Target: the 4Fe4S-binding SPASM domain-containing protein from Sulfolobaceae, possibly just one domain of it.

Target sequence: MDTDILYSRIPIPTNWGEVGLVIAPNGDIYPGSEATSIPLSKLGNIKNDSLVEIWFSNPLLNKIRSLSFLREPCKSCEVKKLCRGGFRFNAYITKNDLFAPDPSCQLVKDYIGKS

Starting minibinder: QEEFIDLDDLSSIFLRIRPREDPDGTRELDVKFFVDDEEKPAVTDVTAERDGDNVKLRLIEEN

This is the structural model for those sequences.
Amino acid sequence: MDTDILYSRIPIPTNWGEVGLVIAPNGDIYPGSEATSIPLSKLGNIKNDSLVEIWFSNPLLNKIRSLSFLREPCKSCEVKKLCRGGFRFNAYITKNDLFAPDPSCQLVKDYIGKS
Amino acid sequence: QEEFIDLDDLSSIFLRIRPREDPDGTRELDVKFFVDDEEKPAVTDVTAERDGDNVKLRLIEEN
């Protein structure tokens, strides 16, 4: 598959662990603005936790950065470093699973259809 | 210089983070934060104080 065509068909990439953090009004810390609606994505609370320790050592962030959460077809996908498993919010709201493949991805849909 | 931000409204604060390694090998963060889409001055640390049921952020500005 032409990589230019593949890029035009990938979902919104996750940027968790790459850009920044969000602090909610109660002090809870999240990996992105959309993540404030996902309790399992909470990284800590600013009252009790160091931003340095969270950024460098938080298990969820490191799991996302390493791509160790990826499953097929994403685990073998040639653009996984660009897509990074797609949008985590879509996985959560559709599959109730923060680490599932993004179901909006056509490659994911094709993979499931073949199985 | 210290500055406090009150989180009693419903707005969230976005922190843009750039990791940095000091010459002695210590890992640090350079942080820019945004309140209501307005970028604030760079800070070297962000901590919190309890204010009843709410949290106030304590900012230490970059020298």
């Amino acid at each position: 598959m032409d990589t230019d065509i593949l890029y035009s068909r990938i979902p919104i990439p996750t940027n968790w662990g790459e850009v920044g953090l969000v602090i909610a009004p109660n002090g809870d810390i999240y990996p992105g603005s959309e993540a404030t609606s996902i309790p399992l994505s909470k990284l800590g609370n600013i009252k009790n936790d160091s931003l340095v320790e969270i950024w460098f050592s938080n298990p969820l962030l490191n799991k996302i950065r390493s791509l160790s959460f990826l499953r097929e077809p994403c685990k073998s996908c040639e653009v996984k470093k660009l897509c990074r498993g797609g949008f985590r919010f879509n996985a959560y709201i559709t599959k109730n699973d923060l680490f599932a493949p993004d179901p909006s991805c056509q490659l994911v849909k094709d993979y499931i259809g073949k199985s | 210089q210290e500055e406090f931000i009150d989180l009693d409204d419903l707005s969230s604060i976005f922190l843009r983070i750039r990791p940095r390694e000091d010459p002695d090998g210590t890992r640090e963060l350079d942080v820019k934060f945004f309140v209501d889409d307005e970028e604030k001055p760079a800070v070297t640390d962000v901590t919190a104080e309890r204010d009843g049921d709410n949290v106030k952020l304590r900012l230490i500005e970059e020298n």

All structures and effects on binding described here are computed, not measured.

## Round 1

With L10H, R27P and V55I in place, the binder appears in the prediction to underperform the starting design, which remains the working design. Originally, binder Leu10 grazes target Pro25, while Arg27 and Val55 rest against target Phe56 and Lys47. The variant has no reliable placement. Proline could disturb the binder's strand 3, since it lacks a backbone NH, but no change is isolated.

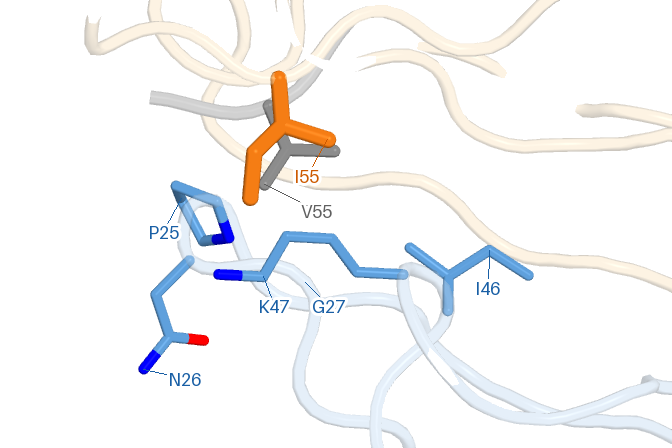
V55I near target Pro25, Asn26, Ile46 and Lys47, with the old side chain gray, the new one orange and target residues blue. Here and below, any dashes link polar atoms that lie close in one sampled model; the text goes by what most predictions agree on, which may be fewer bonds.

## Round 2

The model's output for R27M, L29I and L57Y is impaired binding, and the changes are dropped. Binder Leu29 normally sits against a hydrophobic helical patch of target Leu51, Val52, Trp55 and Phe56. Arg27 also meets target Phe56, and Leu57 meets target Ile46. Reshaping all three side chains may spoil the fit, though no dependable complex emerges to show how.

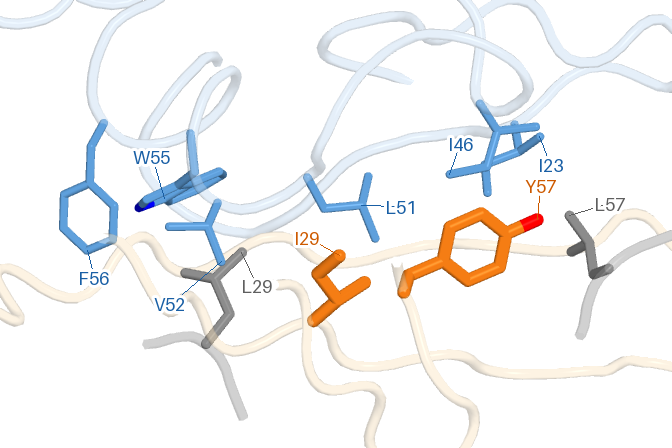
L29I and L57Y laid onto the earlier pose, near target Ile46, Leu51, Val52, Trp55 and Phe56.

## Round 3

With L15K and V46A, predicted binding weakens, so the working design stands. Binder Leu15, in strand 2, makes a backbone hydrogen bond to target Leu21 and contacts target Ile23 and Leu51. Binder Val46 also touches that leucine. The variant's position is uncertain, but a charge among these nonpolar residues could be costly, as could trimming the valine.

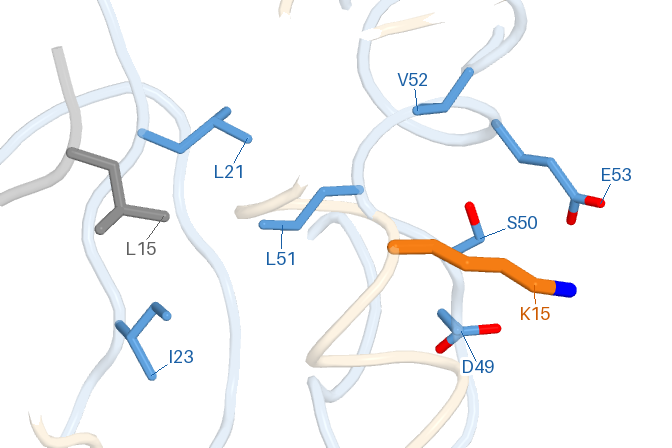
L15K laid onto the earlier pose, near target Leu21, Ile23 and Leu51.

## Round 4

According to the structural model, I17R with L29V decreases binding, and neither is kept. Binder Ile17 pairs its backbone with target Val19 and nestles against target Gly20, Leu21 and Trp55. Arginine brings charge to this nonpolar site, while valine shortens binder residue 29's reach toward the helical patch. Either might explain why the model cannot settle on a pose.

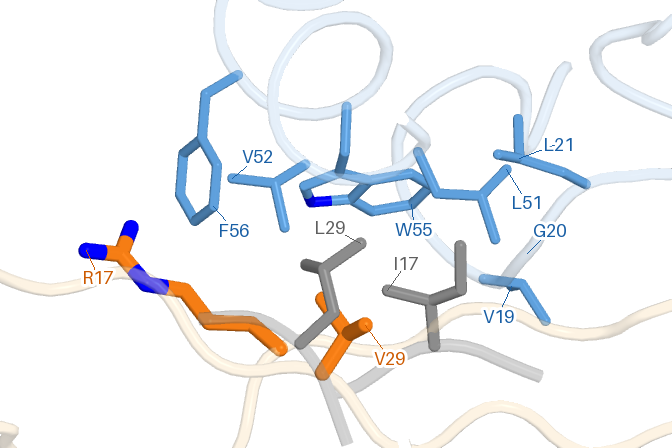
I17R and L29V laid onto the earlier pose, near target Val19, Leu21, Leu51 and Trp55.

## Round 5

Predicted binding after S12P and V55I is better than that of the working design, and both carry forward. Binder Ile55, in strand 5, keeps valine's contact with target Lys47 and also reaches target Asn26. Binder Pro12 only skims target residues 22 to 25, as serine did, but may stiffen the loop before strand 2. The pair gains even though binder Leu15 loses contact with target Leu51.

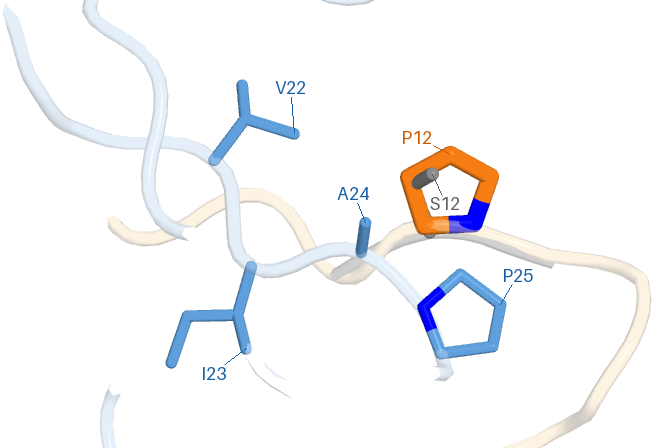
S12P beside target Val22, Ile23, Ala24 and Pro25.

## Round 6

With F14M and L29M in place, the modelled binder appears to match the working design, which stays unchanged. Binder Met29 covers the same helical patch as leucine, suggesting that a flexible hydrophobe can serve there. Met14, like phenylalanine, brushes target Leu21 and Val22, and now target Ser33 too. Binder Leu15 regains target Leu51 and binder Arg27 hydrogen-bonds to target Ser57, without a net benefit.

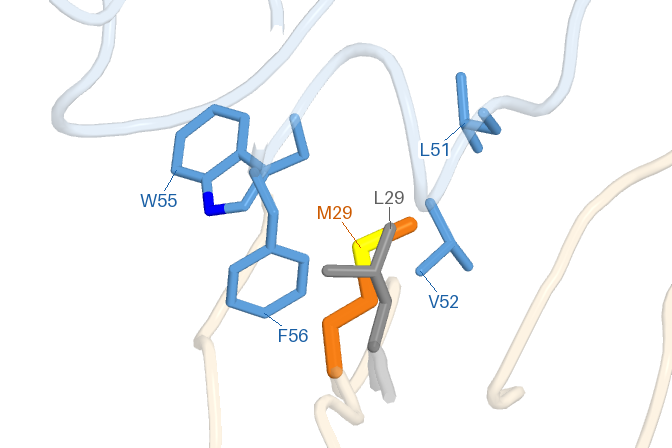
L29M against target Leu51, Val52, Trp55 and Phe56.

## Round 7

For K32I and V46I, the model reports essentially unaltered binding, and the pair is set aside. Binder residue 32 has no stable target contact in either form. In strand 4, binder Ile46 meets target Leu51 just as valine does, so the extra carbon seems to add little.

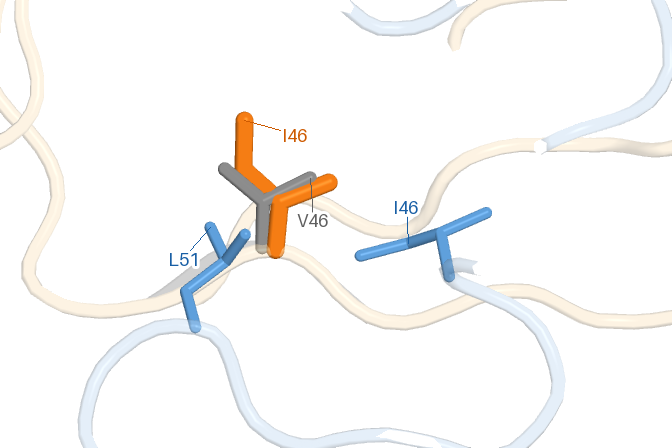
V46I beside target Ile46 and Leu51.

## Round 8

With L10E, I17F and P19I, predicted binding weakens sharply, and all three are discarded. Binder Leu10 has only a glancing contact with target Pro25, but Ile17 and Pro19 hold strand 2 against target Trp55 and Phe56, respectively. The variant cannot be placed reliably. A rigid phenyl ring may crowd the Ile17 site, though the other changes could contribute.

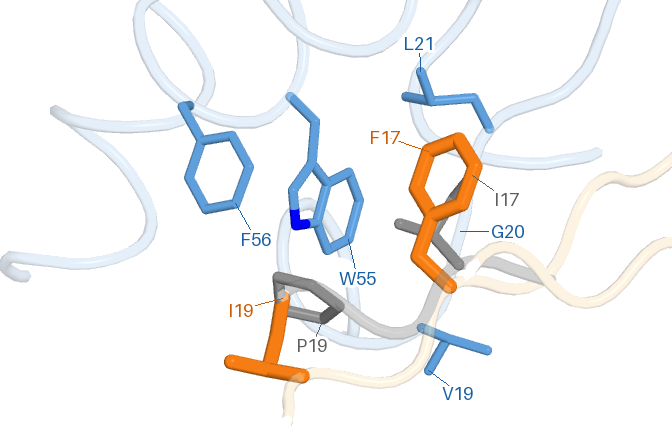
I17F and P19I near target Val19, Gly20, Leu21, Trp55 and Phe56.

## Round 9

According to the model, P12V with I17M greatly decreases binding, so the working design stays. No trustworthy pose is found. Valine removes proline's constraint on the binder loop beside target residues 22 to 25. Methionine preserves hydrophobicity near target Leu21 and Trp55 but lacks isoleucine's strand-favoring branch, so shape may matter at binder position 17.

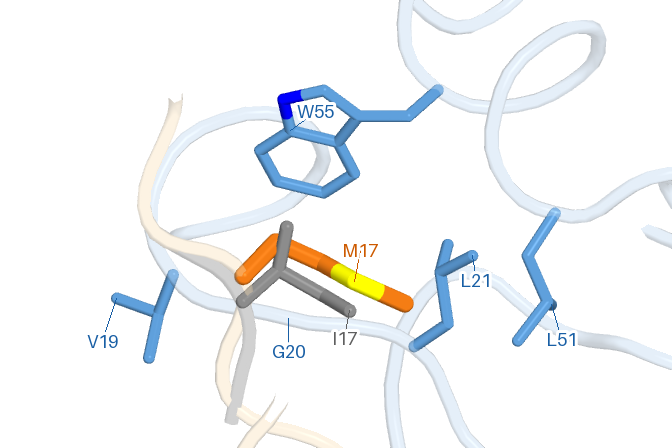
I17M near target Val19, Gly20, Leu21, Leu51 and Trp55.

## Round 10

Computed binding after D9F and F14R is far worse than that of the working design, and both are dropped. Binder Asp9 only grazes target Pro25, and Phe14 lightly touches target Leu21 and Val22. These faint contacts do not explain the loss, and the variant has no convincing placement. Charge at binder position 14 is one possible cause.

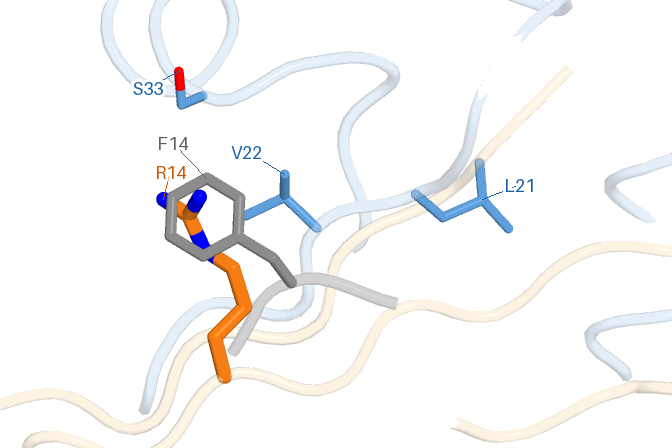
F14R laid onto the earlier pose, near target Leu21, Val22 and Ser33.

## Round 11

With D8N and L29Q in place, the binder is predicted to underperform the working design, which is retained. Binder Asp8 has no lasting target contact, whereas Leu29 covers the helical patch. Although the new pose is unresolved, glutamine is the likelier cause, since its amide would find few hydrogen-bond partners on that surface.

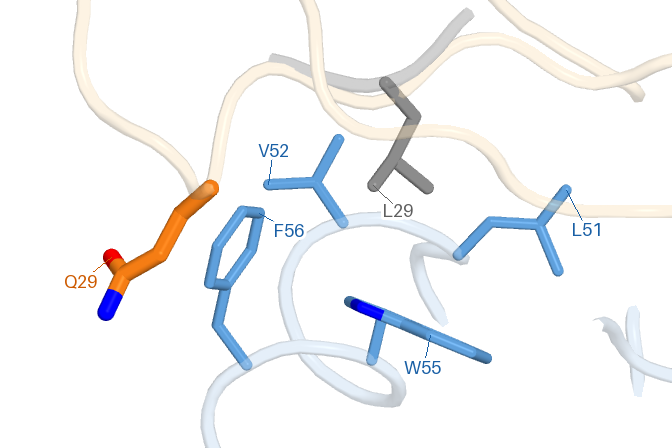
L29Q laid onto the earlier pose, near target Leu51, Val52, Trp55 and Phe56.

## Round 12

The model's output for L15A is improved binding, and the change joins the working design. Binder Ala15 keeps the backbone hydrogen bond to target Leu21 but gives up leucine's contact with target Ile23. Binder Phe33 now meets that isoleucine, and Pro12 settles against target Ala24 and Thr36. The small side chain may let its neighbors approach more closely, which suggests that round 3 did not suffer simply from losing leucine.

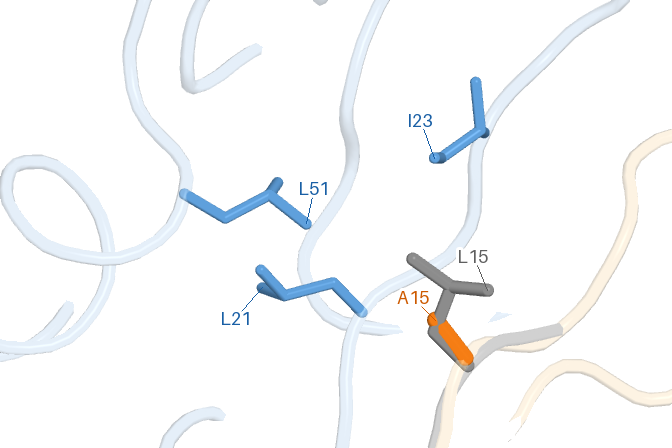
L15A near target Leu21, Ile23 and Leu51.

## Round 13

With E28M, predicted binding weakens, and the change is not kept. Binder residue 28, in strand 3, has only marginal contact with target Phe56 before and after. Binder Pro12 loses its packing against target Pro25, which may reflect a shifted pose, but the local contacts offer no explanation.

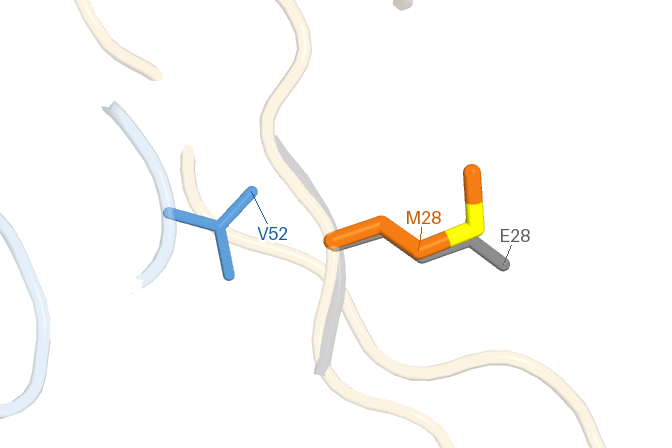
E28M near target Val52.

## Round 14

According to the structural model, L7I decreases binding, so leucine stays. Both side chains rest on target Pro25, but with isoleucine, binder Pro12 no longer does. Branching closer to the backbone may alter how this binder loop fits around the target's proline.

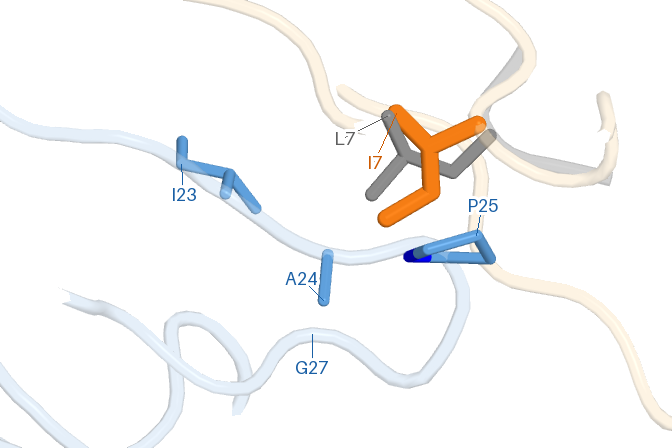
L7I near target Ile23, Ala24, Pro25 and Gly27.

## Round 15

Modelled binding after D8K, E28A and D37G is better than that of the working design, and all three carry forward. Binder loop residues 8 and 37 make no persistent target contact in either form. Binder Ala28 skims target Phe56, as glutamate did, and now target Val52 as well. These contacts hardly explain the gain. Removing three negative charges from an acidic binder may help, although removing Glu28 alone did not in round 13.

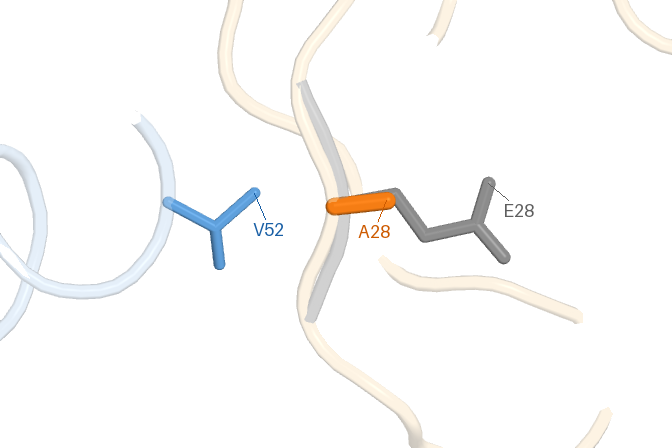
E28A near target Val52.

## Round 16

With L10H and R50V in place, the binder is predicted to outbind the working design and replaces it. Binder Arg50, in strand 4, lay against target Lys47, pairing two positive charges. Valine keeps the contact without the repulsion, a plausible source of the gain, though it is not tested alone. Binder His10 grazes target Pro25 as leucine did.

Binder Leu7 gains target Ile23, while binder Pro12, Phe33 and Ala48 lose target Thr36, Ile23 and Lys47, respectively. With L10H and V55I both now accepted, suspicion for round 1 falls mainly on R27P.

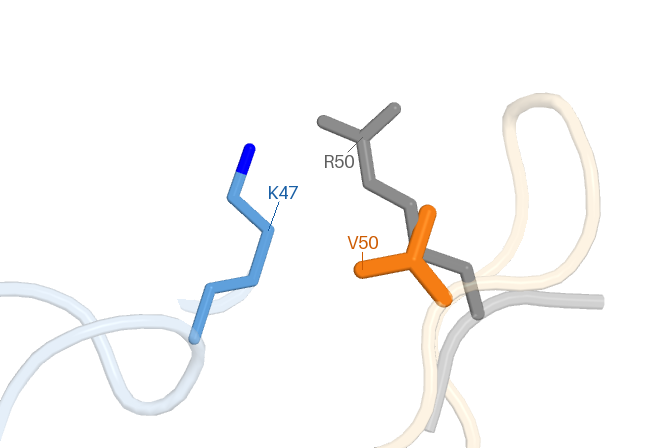
R50V beside target Lys47.

## Round 17

For K8W, P12L and L57V, the model reports impaired binding, and none is kept. Binder Trp8 loses lysine's faint touch on target Pro25, while Val57 still meets target Ile46. Binder Leu12 keeps target Ala24 and trades Pro25 for Val22, Ser33 and Thr36, and binder Phe33 regains target Ile23. The broader contact may not make up for losing proline's rigidity and its fit against target Pro25.

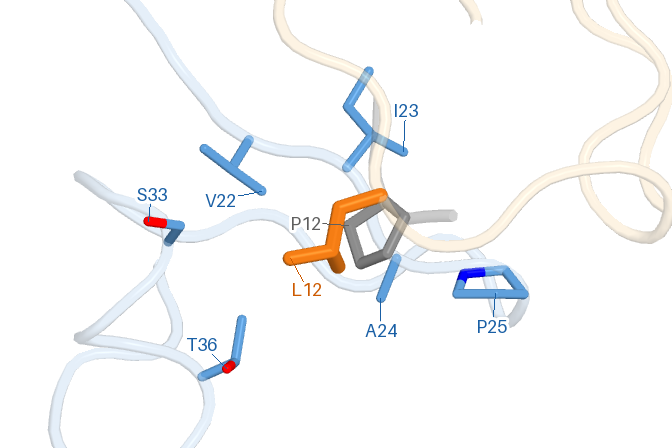
P12L near target Val22, Ala24, Pro25, Ser33 and Thr36.

## Round 18

With D9K and S11G, predicted binding weakens, and the working design stands. Binder residue 9 makes no steady contact either way, while Gly11 brushes target Ile23 and Pro25, which serine did not. Binder Val31 and Phe33 gain target Leu51 and Ile23, respectively, but Pro12 slips off target Ala24. Glycine may make the loop too flexible.

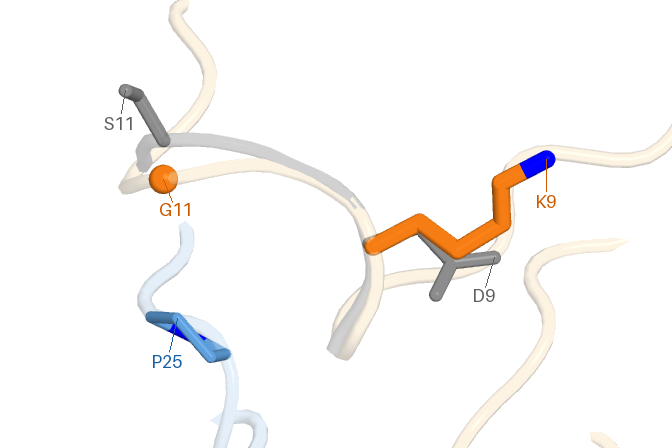
S11G and D9K near target Pro25.

## The final design

The best design overall comes from round 16 and carries D8K, L10H, S12P, L15A, E28A, D37G, R50V and V55I. Its interface is modelled with confidence, and its predicted binding is far better than at the start.

Final sequence: QEEFIDLKDHSPIFARIRPREDPDGTRALDVKFFVDGEEKPAVTDVTAEVDGDNIKLRLIEEN

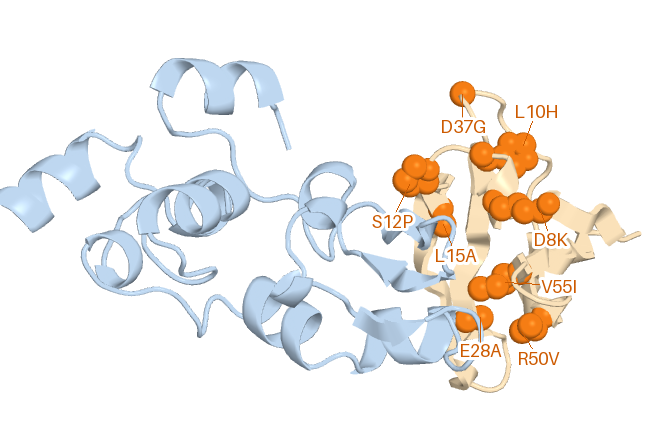
The final complex, with the target pale blue, the binder pale orange and the side chains that differ from the start as orange spheres.

## What the target wants

The predictions favor a binder strand that pairs with the target's backbone, joining binder Ile13, Ala15 and Ile17 to target Ile23, Leu21 and Val19. Position 15 does best small, the only interface change shown to help by itself. Position 17 appears to suit isoleucine, although its replacements all came with other changes. Between them, binder Phe14 lies against target Val19 and Gly20.

The target's helical patch favors nonpolar cover: leucine or methionine at binder position 29, valine or isoleucine at 46 against target Leu51, and Pro19 and the aliphatic stem of Arg27 against target Phe56. Binder Ala48 and Leu57 cover target Ile46. Beside target Lys47, the predictions favor uncharged, branched Val50 and Ile55 on the binder. Around target Pro25, they favor binder Leu7 and a rigid Pro12.

On the binder, they argue against isoleucine at 7 and methionine at 28. More tentatively, they discourage charge at 14, 15 or 17, a polar residue at 29, proline at 27, glycine at 11 and a positive charge facing target Lys47.